# Fitting a helical minibinder to an EthD domain

How does a small helical protein settle onto a surface that mixes oily side chains, charges of both signs and exposed backbone? That is the problem posed by our target, an EthD domain-containing protein from Mycosphaerellales, at a site where helices meet strands.

Here is the target: MPPPTYTLTILYPAGTTFNMPYYLSTHMPLAEKHWKPYGAQSWKVVQLPHDAPYCVQATVKWGSREEFLKALAGPEVEEIKGDVKNFSDREPIMLVGEVVGSSS

And here is our starting binder, 77 residues long: QESPDYELVLDLYLMVWMNNPREALEQMEEQHEELKANLGSPAGAAAYELFSGYYELFKEIYEKNRERYEAIDKKNQ

The two are predicted to dock like this:
Amino acid sequence: MPPPTYTLTILYPAGTTFNMPYYLSTHMPLAEKHWKPYGAQSWKVVQLPHDAPYCVQATVKWGSREEFLKALAGPEVEEIKGDVKNFSDREPIMLVGEVVGSSS
Amino acid sequence: QESPDYELVLDLYLMVWMNNPREALEQMEEQHEELKANLGSPAGAAAYELFSGYYELFKEIYEKNRERYEAIDKKNQ
């Protein structure tokens, strides 16, 4: 049986000066390019409501916790993290976990 | 009565690892020693075995990447 999939959630705080066009056209494709060989499967970006505690949420689906760990251990993560200053004036909060239920 | 979910605890260590691999490894070492002290039950022994597998993997990753991780650690100080 395959292991549970694993989700990386990225949240940018309310009040962040955030360049959504750059994020979608440059940053997320950069992350996808580096992380796909490790097992990243898909990503989604949500523009959150004006008065929410966070303004942007991104999720990245991984085939497993172990695949995510290997991606973190690789040097490619440094280029991805280093690009944050090009679209955000604040560091994100990152959350991780296994998917324990889904409709599909 | 109810077994802890040790895989959820491991996810917490991955969150620490994202910012500071040395700190994550230190925290895992402390947990590993604590679990070793509680081997007297089947649940404690099973938890120890599962956690030890991840702890050994993290140690191996750390050693293979020592220079890069020590540079991150200096930057975080």
């Amino acid at each position: 049986m395959p292991p549970p999939t694993y989700t990386l959630t990225i949240l940018y705080p309310a009040g962040t000066t955030f360049n959504m066009p750059y994020y979608l056209s440059t940053h997320m494709p950069l992350a996808e390019k580096h992380w796909k060989p490790y097992g990243a499967q898909s990503w989604k970006v949500v523009q959150l409501p004006h008065d929410a505690p966070y303004c942007v949420q991104a999720t990245v689906k991984w085939g497993s916790r172990e695949e995510f760990l290997k991606a973190l251990a690789g040097p490619e993560v440094e280029e991805i993290k280093g690009d944050v200053k090009n679209f955000s004036d604040r560091e994100p909060i990152m959350l991780v976990g296994e998917v324990v239920g889904s409709s599909s | 009565q109810e077994s802890p979910d040790y895989e959820l605890v491991l996810d917490l260590y991955l969150m620490v690892w994202m910012n500071n691999p040395r700190e994550a490894l230190e925290q895992m070492e402390e947990q590993h020693e604590e679990l070793k002290a509680n081997l007297g039950s089947p649940a404690g022994a099973a938890a120890y075995e599962l956690f030890s597998g991840y702890y050994e993997l993290f140690k191996e990753i750390y050693e293979k990447n020592r220079e890069r991780y020590e540079a991150i650690d200096k930057k975080n100080q």

Every structure here is predicted and every outcome is computed from its interface, so nothing is measured. We compare each variant with the best design so far, which we call the template.

## Y69S and I72F

We begin on binder helix 3, where Tyr69 grazes the target's Leu72 and Ala73, and binder Ile72 just reaches target Glu78. The predicted effect of swapping both is negative. No reliable pose emerges, so contacts cannot tell us which swap matters.

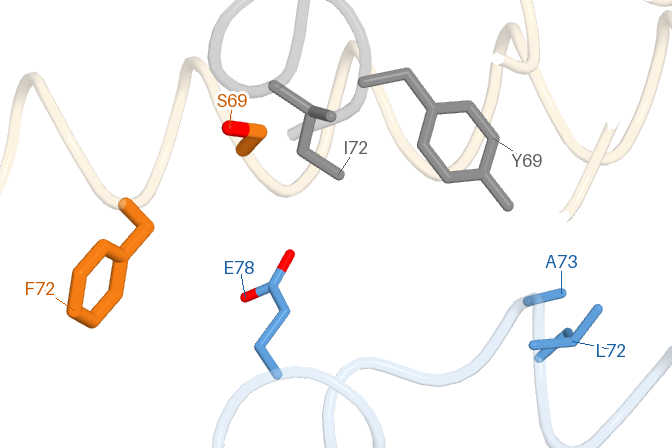
Y69S and I72F, laid onto the template's pose near target Leu72, Ala73 and Glu78, with old side chains gray, new ones orange and target residues blue. These views use one predicted model apiece and draw its polar contacts as dashes; the discussion ignores those that don't recur across predictions.

## R68E

Binder Arg68 forms a salt bridge with target Glu78, rests against Pro75 and hydrogen-bonds to the Ala73 backbone. Reversing its charge gives a poorer predicted binder. Its placement is uncertain, but glutamate would presumably repel Glu78, and its side chain cannot donate that hydrogen bond.

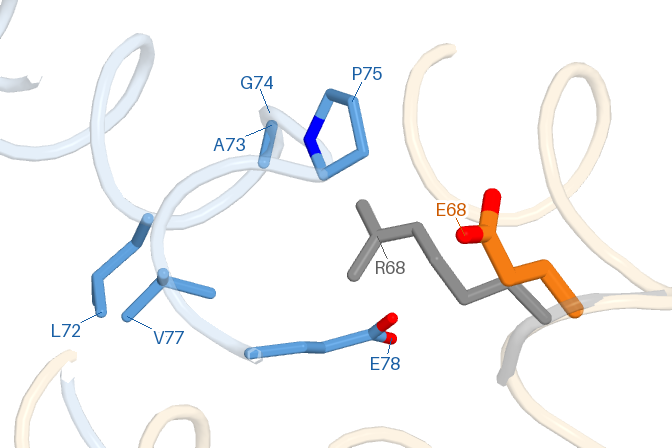
R68E, laid onto the template's pose beside target Ala73, Pro75 and Glu78.

## Y55T

Binder Tyr55, also on helix 3, makes no lasting contact with the target. With threonine, the score is essentially unchanged. The new residue stays clear too, which probably explains the tolerance, although a few contacts change elsewhere.

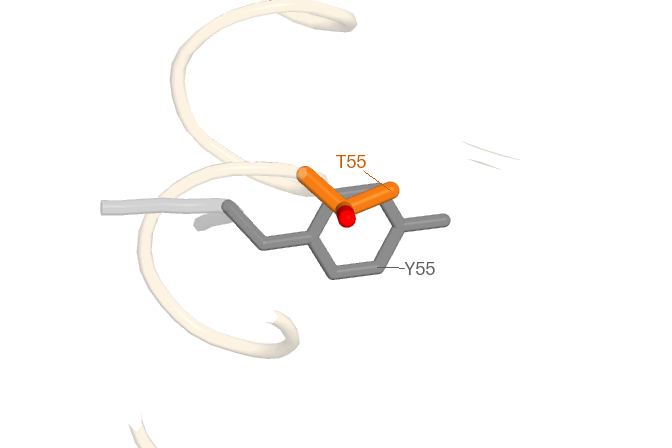
Y55T, with no target residue close enough to draw.

## D11S and Y54I

On binder helix 1, Asp11 hydrogen-bonds to target Tyr6 and pairs with Arg65. On helix 3, binder Tyr54 only brushes target Arg65 and Glu66. Together, the swaps are computed to be strongly favorable, and this variant becomes the template.

The pose shifts. Ser11 now lies against target Leu95 and hydrogen-bonds to the Val96 backbone, while binder Glu7 takes over the bond to target Tyr6. Ile54 has no persistent partner. A small polar residue may let helix 1 approach the strand, though we cannot separate the two swaps.

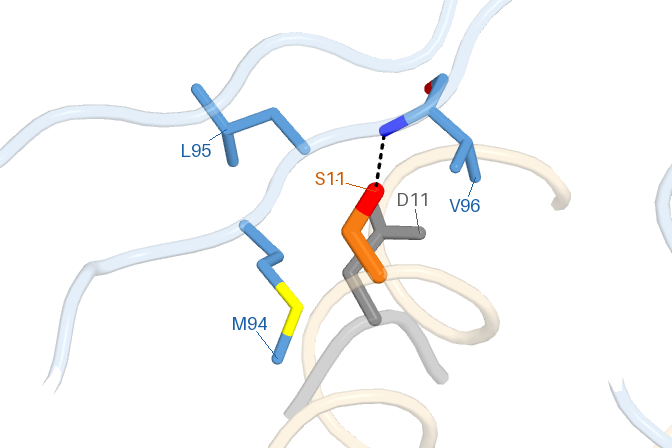
D11S beside target Met94, Leu95 and Val96, with the old binder laid onto the new pose.

## L57F

Binder Leu57 leans from helix 3 onto target Leu69. Phenylalanine here is far inferior by the score. The ring reaches both Leu69 and Leu72 of the target, but binder Arg68 loses its bond to the target's Ala73 backbone. Perhaps, in this template, the bulk nudges helix 3 out of position.

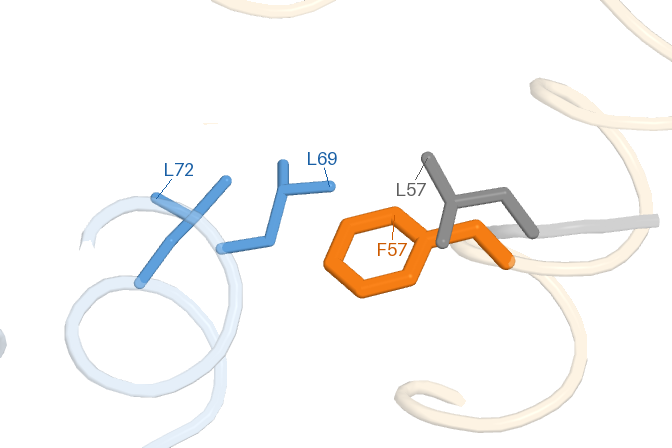
L57F beside target Leu69 and Leu72.

## E7R

Binder Glu7 hydrogen-bonds to target Tyr6, touches Gly97 and forms a salt bridge with Arg65, yet it also sits near the target's negative Glu98. What does arginine do? The predicted effect is strongly negative. Only the Gly97 contact survives, suggesting that the lost polar bonds outweigh any relief from repulsion.

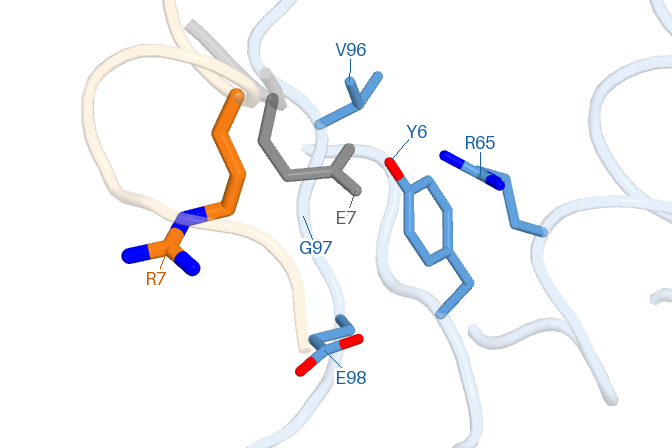
E7R among target Tyr6, Arg65, Gly97 and Glu98.

## E7L and L14F

Now binder Glu7, partner of target Tyr6 and Arg65, turns hydrophobic, while binder Leu14, which contacts target Phe68 and Leu72, turns aromatic. We get a much poorer predicted binder. Leu7 touches only target Glu98, and Phe14 keeps target Leu72 but trades Phe68 for Met94. Missing polar bonds, crowding or both could be responsible.

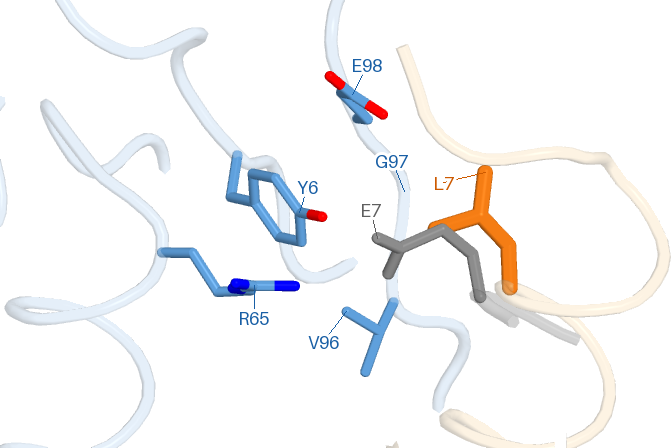
E7L among target Tyr6, Arg65 and Glu98.

## S11W and I61L

Binder Ser11 meets the target strand at Leu95 and Val96, and binder Ile61 sits on target Ala73. Swapping both is computed to be unfavorable. Leu61 keeps its partner, while Trp11 touches Val96 without the backbone bond, and the pose moves, plausibly to accommodate the large ring.

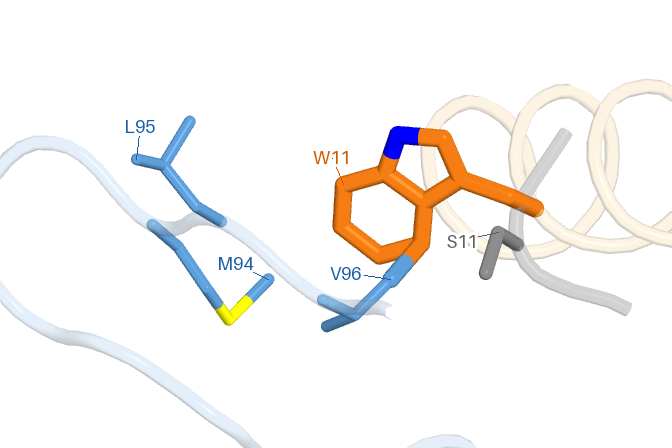
S11W beside target Met94, Leu95 and Val96, with the old binder laid onto the new pose.

## S11E

This time binder Ser11, with its bond to the target's Val96 backbone, changes alone. By the score, the variant is far inferior. Glutamate still touches Val96 but gives up that bond and the contact with target Leu95. A long, charged side chain seems ill suited to this spot.

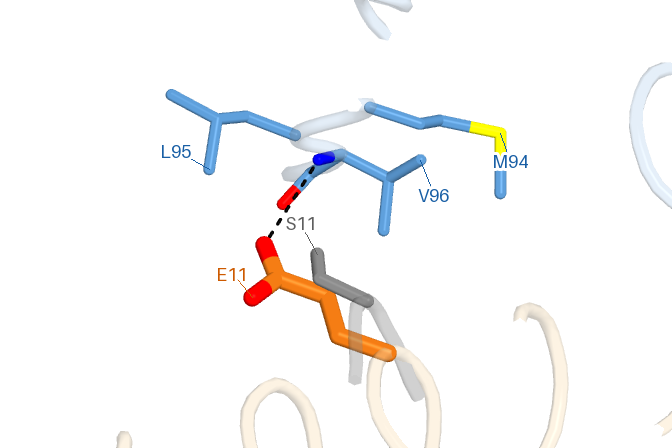
S11E beside target Met94, Leu95 and Val96.

## L14H and I72Y

Binder Leu14 nestles against target Phe68 and Leu72, and binder Ile72 lies along target Glu78. This pair of swaps has a large negative predicted effect, and the binder cannot be placed with confidence. Polar histidine on an oily patch is one suspect, but tyrosine may contribute.

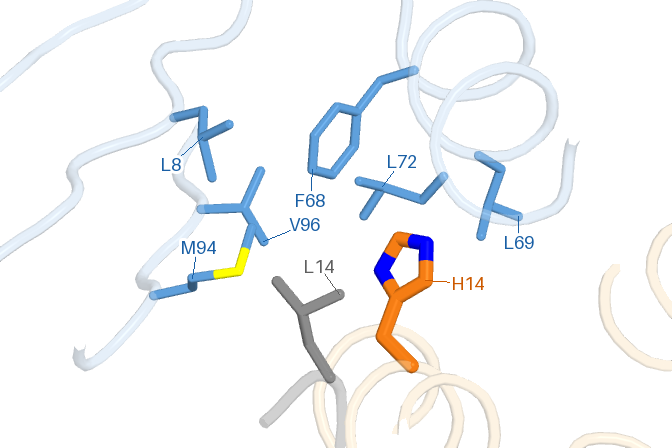
L14H near target Phe68, Leu72, Met94 and Val96.

## I72L

Next we move a methyl branch in binder Ile72, the neighbor of target Glu78. The computed effect is about neutral, and we keep isoleucine. Leucine makes the same contact, so either shape apparently serves.

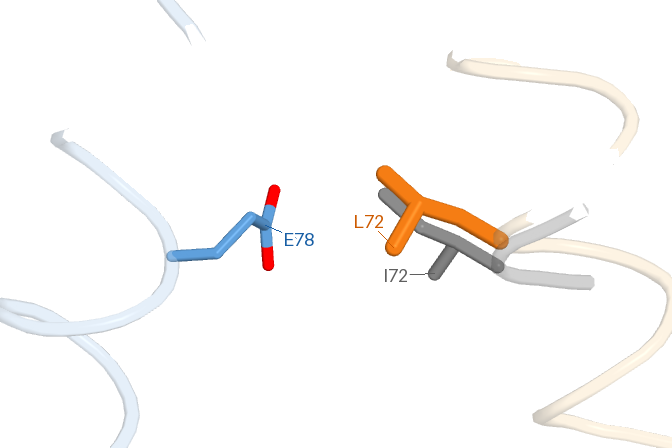
I72L beside target Glu78.

## L10Y

Binder Leu10, on helix 1, rests on target Val96. Tyrosine makes this a poorer predicted binder. The ring lies against target Arg65 and Leu69 instead, and binder Glu7 loses its hydrogen bond to target Tyr6. The larger residue probably disturbs its neighbors' fit.

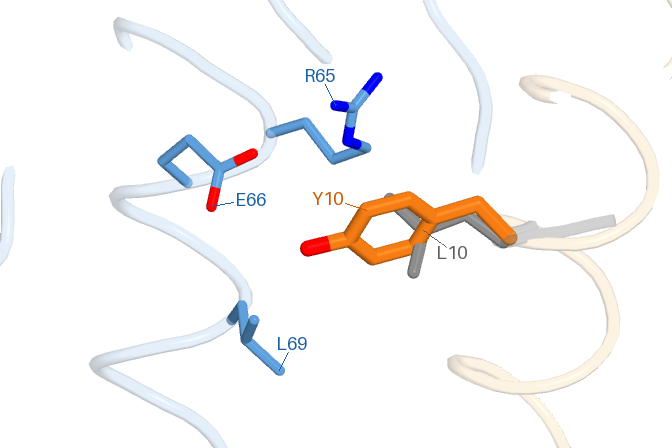
L10Y near target Arg65, Glu66 and Leu69, with the old binder laid onto the new pose.

## F58V and I72V

Here two binder residues shrink: Phe58, which touches target Leu72, and Ile72, which touches target Glu78. The change is computed to be highly unfavorable. Neither valine holds a contact, and binder Ile61 comes away from target Ala73. Helix 3 appears to need more reach at one or both positions.

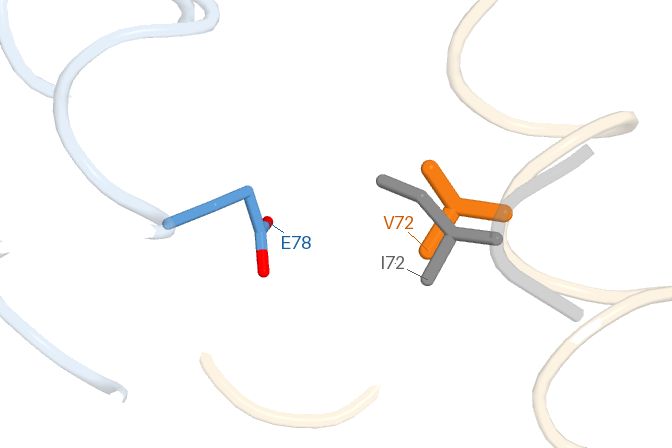
I72V beside target Glu78.

## E7D

We return to binder Glu7, bonded to target Tyr6 and Arg65, and shorten it by one carbon. The predicted effect is positive, so Asp7 enters the template. It keeps both polar bonds and adds packing against target Val96, which binder Leu14 now reaches too. Target Glu98 remains close, but the shorter acid may allow a snugger fit.

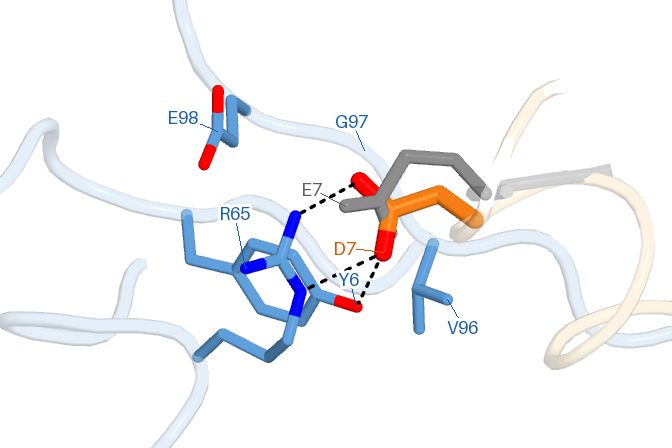
E7D among target Tyr6, Arg65, Val96, Gly97 and Glu98.

## L14E and N65Y

Binder Leu14 now sits among target Phe68, Leu72, Met94 and Val96, while binder Asn65 skims target Ala73. Swapping both yields a far poorer predicted binder, with no dependable pose. Burying a charge in that hydrophobic cluster is a likely cost, although the tyrosine's share is unknown.

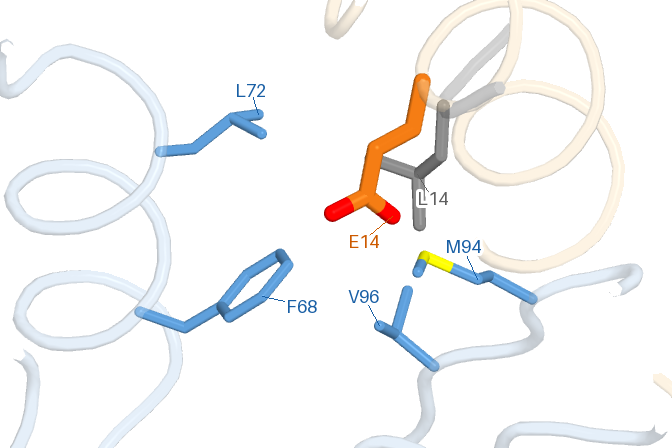
L14E, laid onto the template's pose among target Phe68, Leu72, Met94 and Val96.

## M18L and L57F

Binder Met18 contacts target Leu72, Lys81 and Met94, and binder Leu57 contacts target Leu69. The variant scores about level with the template, which stays. Leu18 adds target Val77, and Phe57 touches only Leu69. Why is phenylalanine tolerated now? Leu18 may compensate, or the Asp7 template may seat the ring differently.

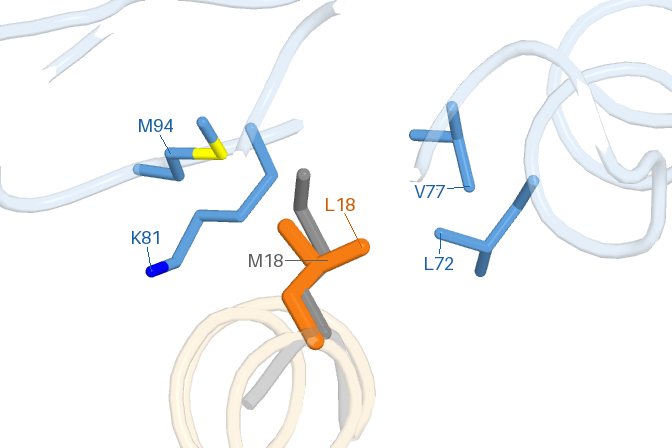
M18L among target Leu72, Val77, Lys81 and Met94.

## L10Q

Binder Leu10 now spans target Leu69 and Val96. Glutamine is computed to be very unfavorable, and no trustworthy pose results. Presumably its amide would shed water without finding polar partners between those oily side chains.

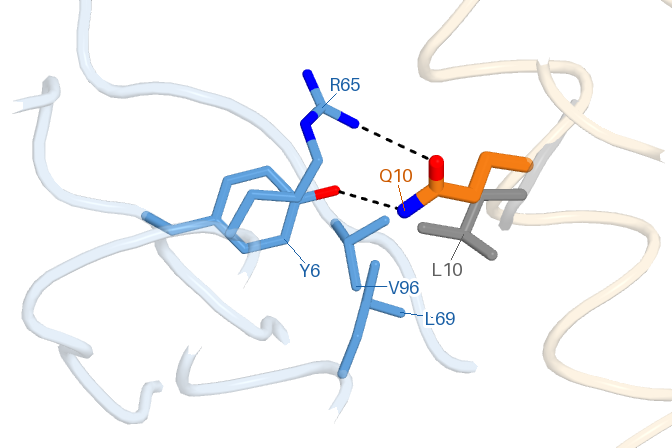
L10Q near target Tyr6, Arg65, Leu69 and Val96.

## S11M

Binder Ser11 still touches target Leu95 and bonds to the Val96 backbone. With methionine, the predicted effect is sharply negative. It contacts both residues, but the hydrogen bond disappears, and binder Asp7 and Leu10 lose touch with target Val96. The longer side chain may prop the helix away from the strand.

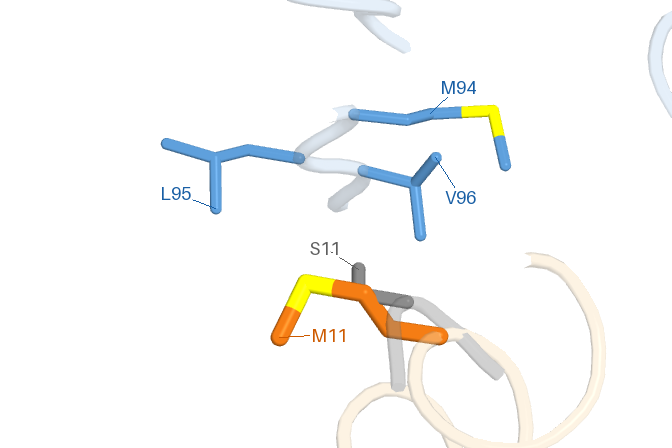
S11M beside target Met94, Leu95 and Val96.

## L14V

We trim binder Leu14, in its cluster of target Phe68, Leu72, Met94 and Val96. This variant is superior by the score and becomes the template. Valine keeps the first three partners, while binder Leu57 leaves target Leu69. Lost contacts do not explain a gain, but a compact hydrophobe may simply fit with less strain.

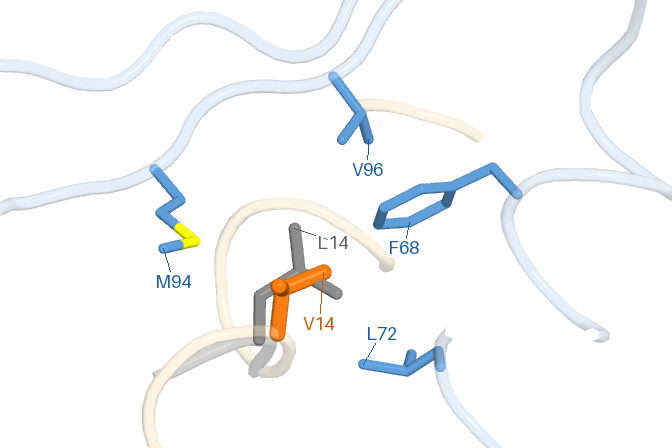
L14V among target Phe68, Leu72, Met94 and Val96.

## E7D, D11S, L14V and Y54I together

The best design carries these four swaps and is a far better predicted binder than the start, with a confidently modelled interface.

Its sequence is: QESPDYDLVLSLYVMVWMNNPREALEQMEEQHEELKANLGSPAGAAAYELFSGIYELFKEIYEKNRERYEAIDKKNQ

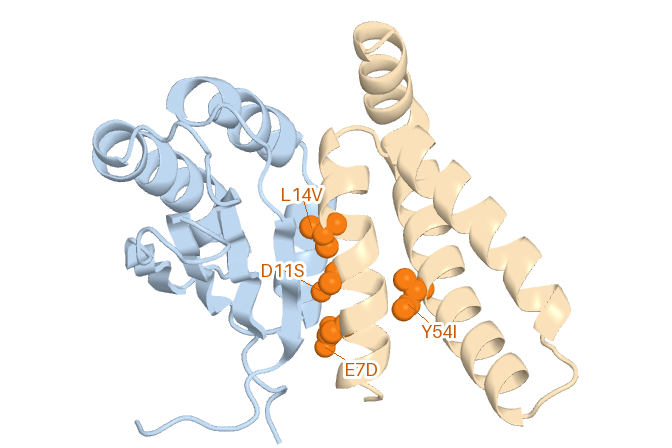
The final complex, with the target pale blue, the binder pale orange and the side chains changed by E7D, D11S, L14V and Y54I as orange spheres.

So what does this target want? On binder helix 1, the predictions favor a short acid at position 7 to engage target Tyr6 and Arg65, and a small hydrogen-bonding residue at 11 for the target's Val96 backbone. They favor aliphatic residues alongside: leucine at 10, and compact valine at 14 against target Phe68, Leu72 and Met94. Binder Met15, Trp17 and Met18 extend that packing.

On binder helix 3, the predictions favor keeping Arg68 opposite target Glu78, along with hydrophobic residues long enough to reach across, such as phenylalanine at 58 and isoleucine or leucine at 72.

They argue against reversing the charge at binder positions 7 or 68, lengthening the side chain at 11, or placing aromatic or polar residues at 10. The same caution probably holds at 14, though there it rests on paired swaps.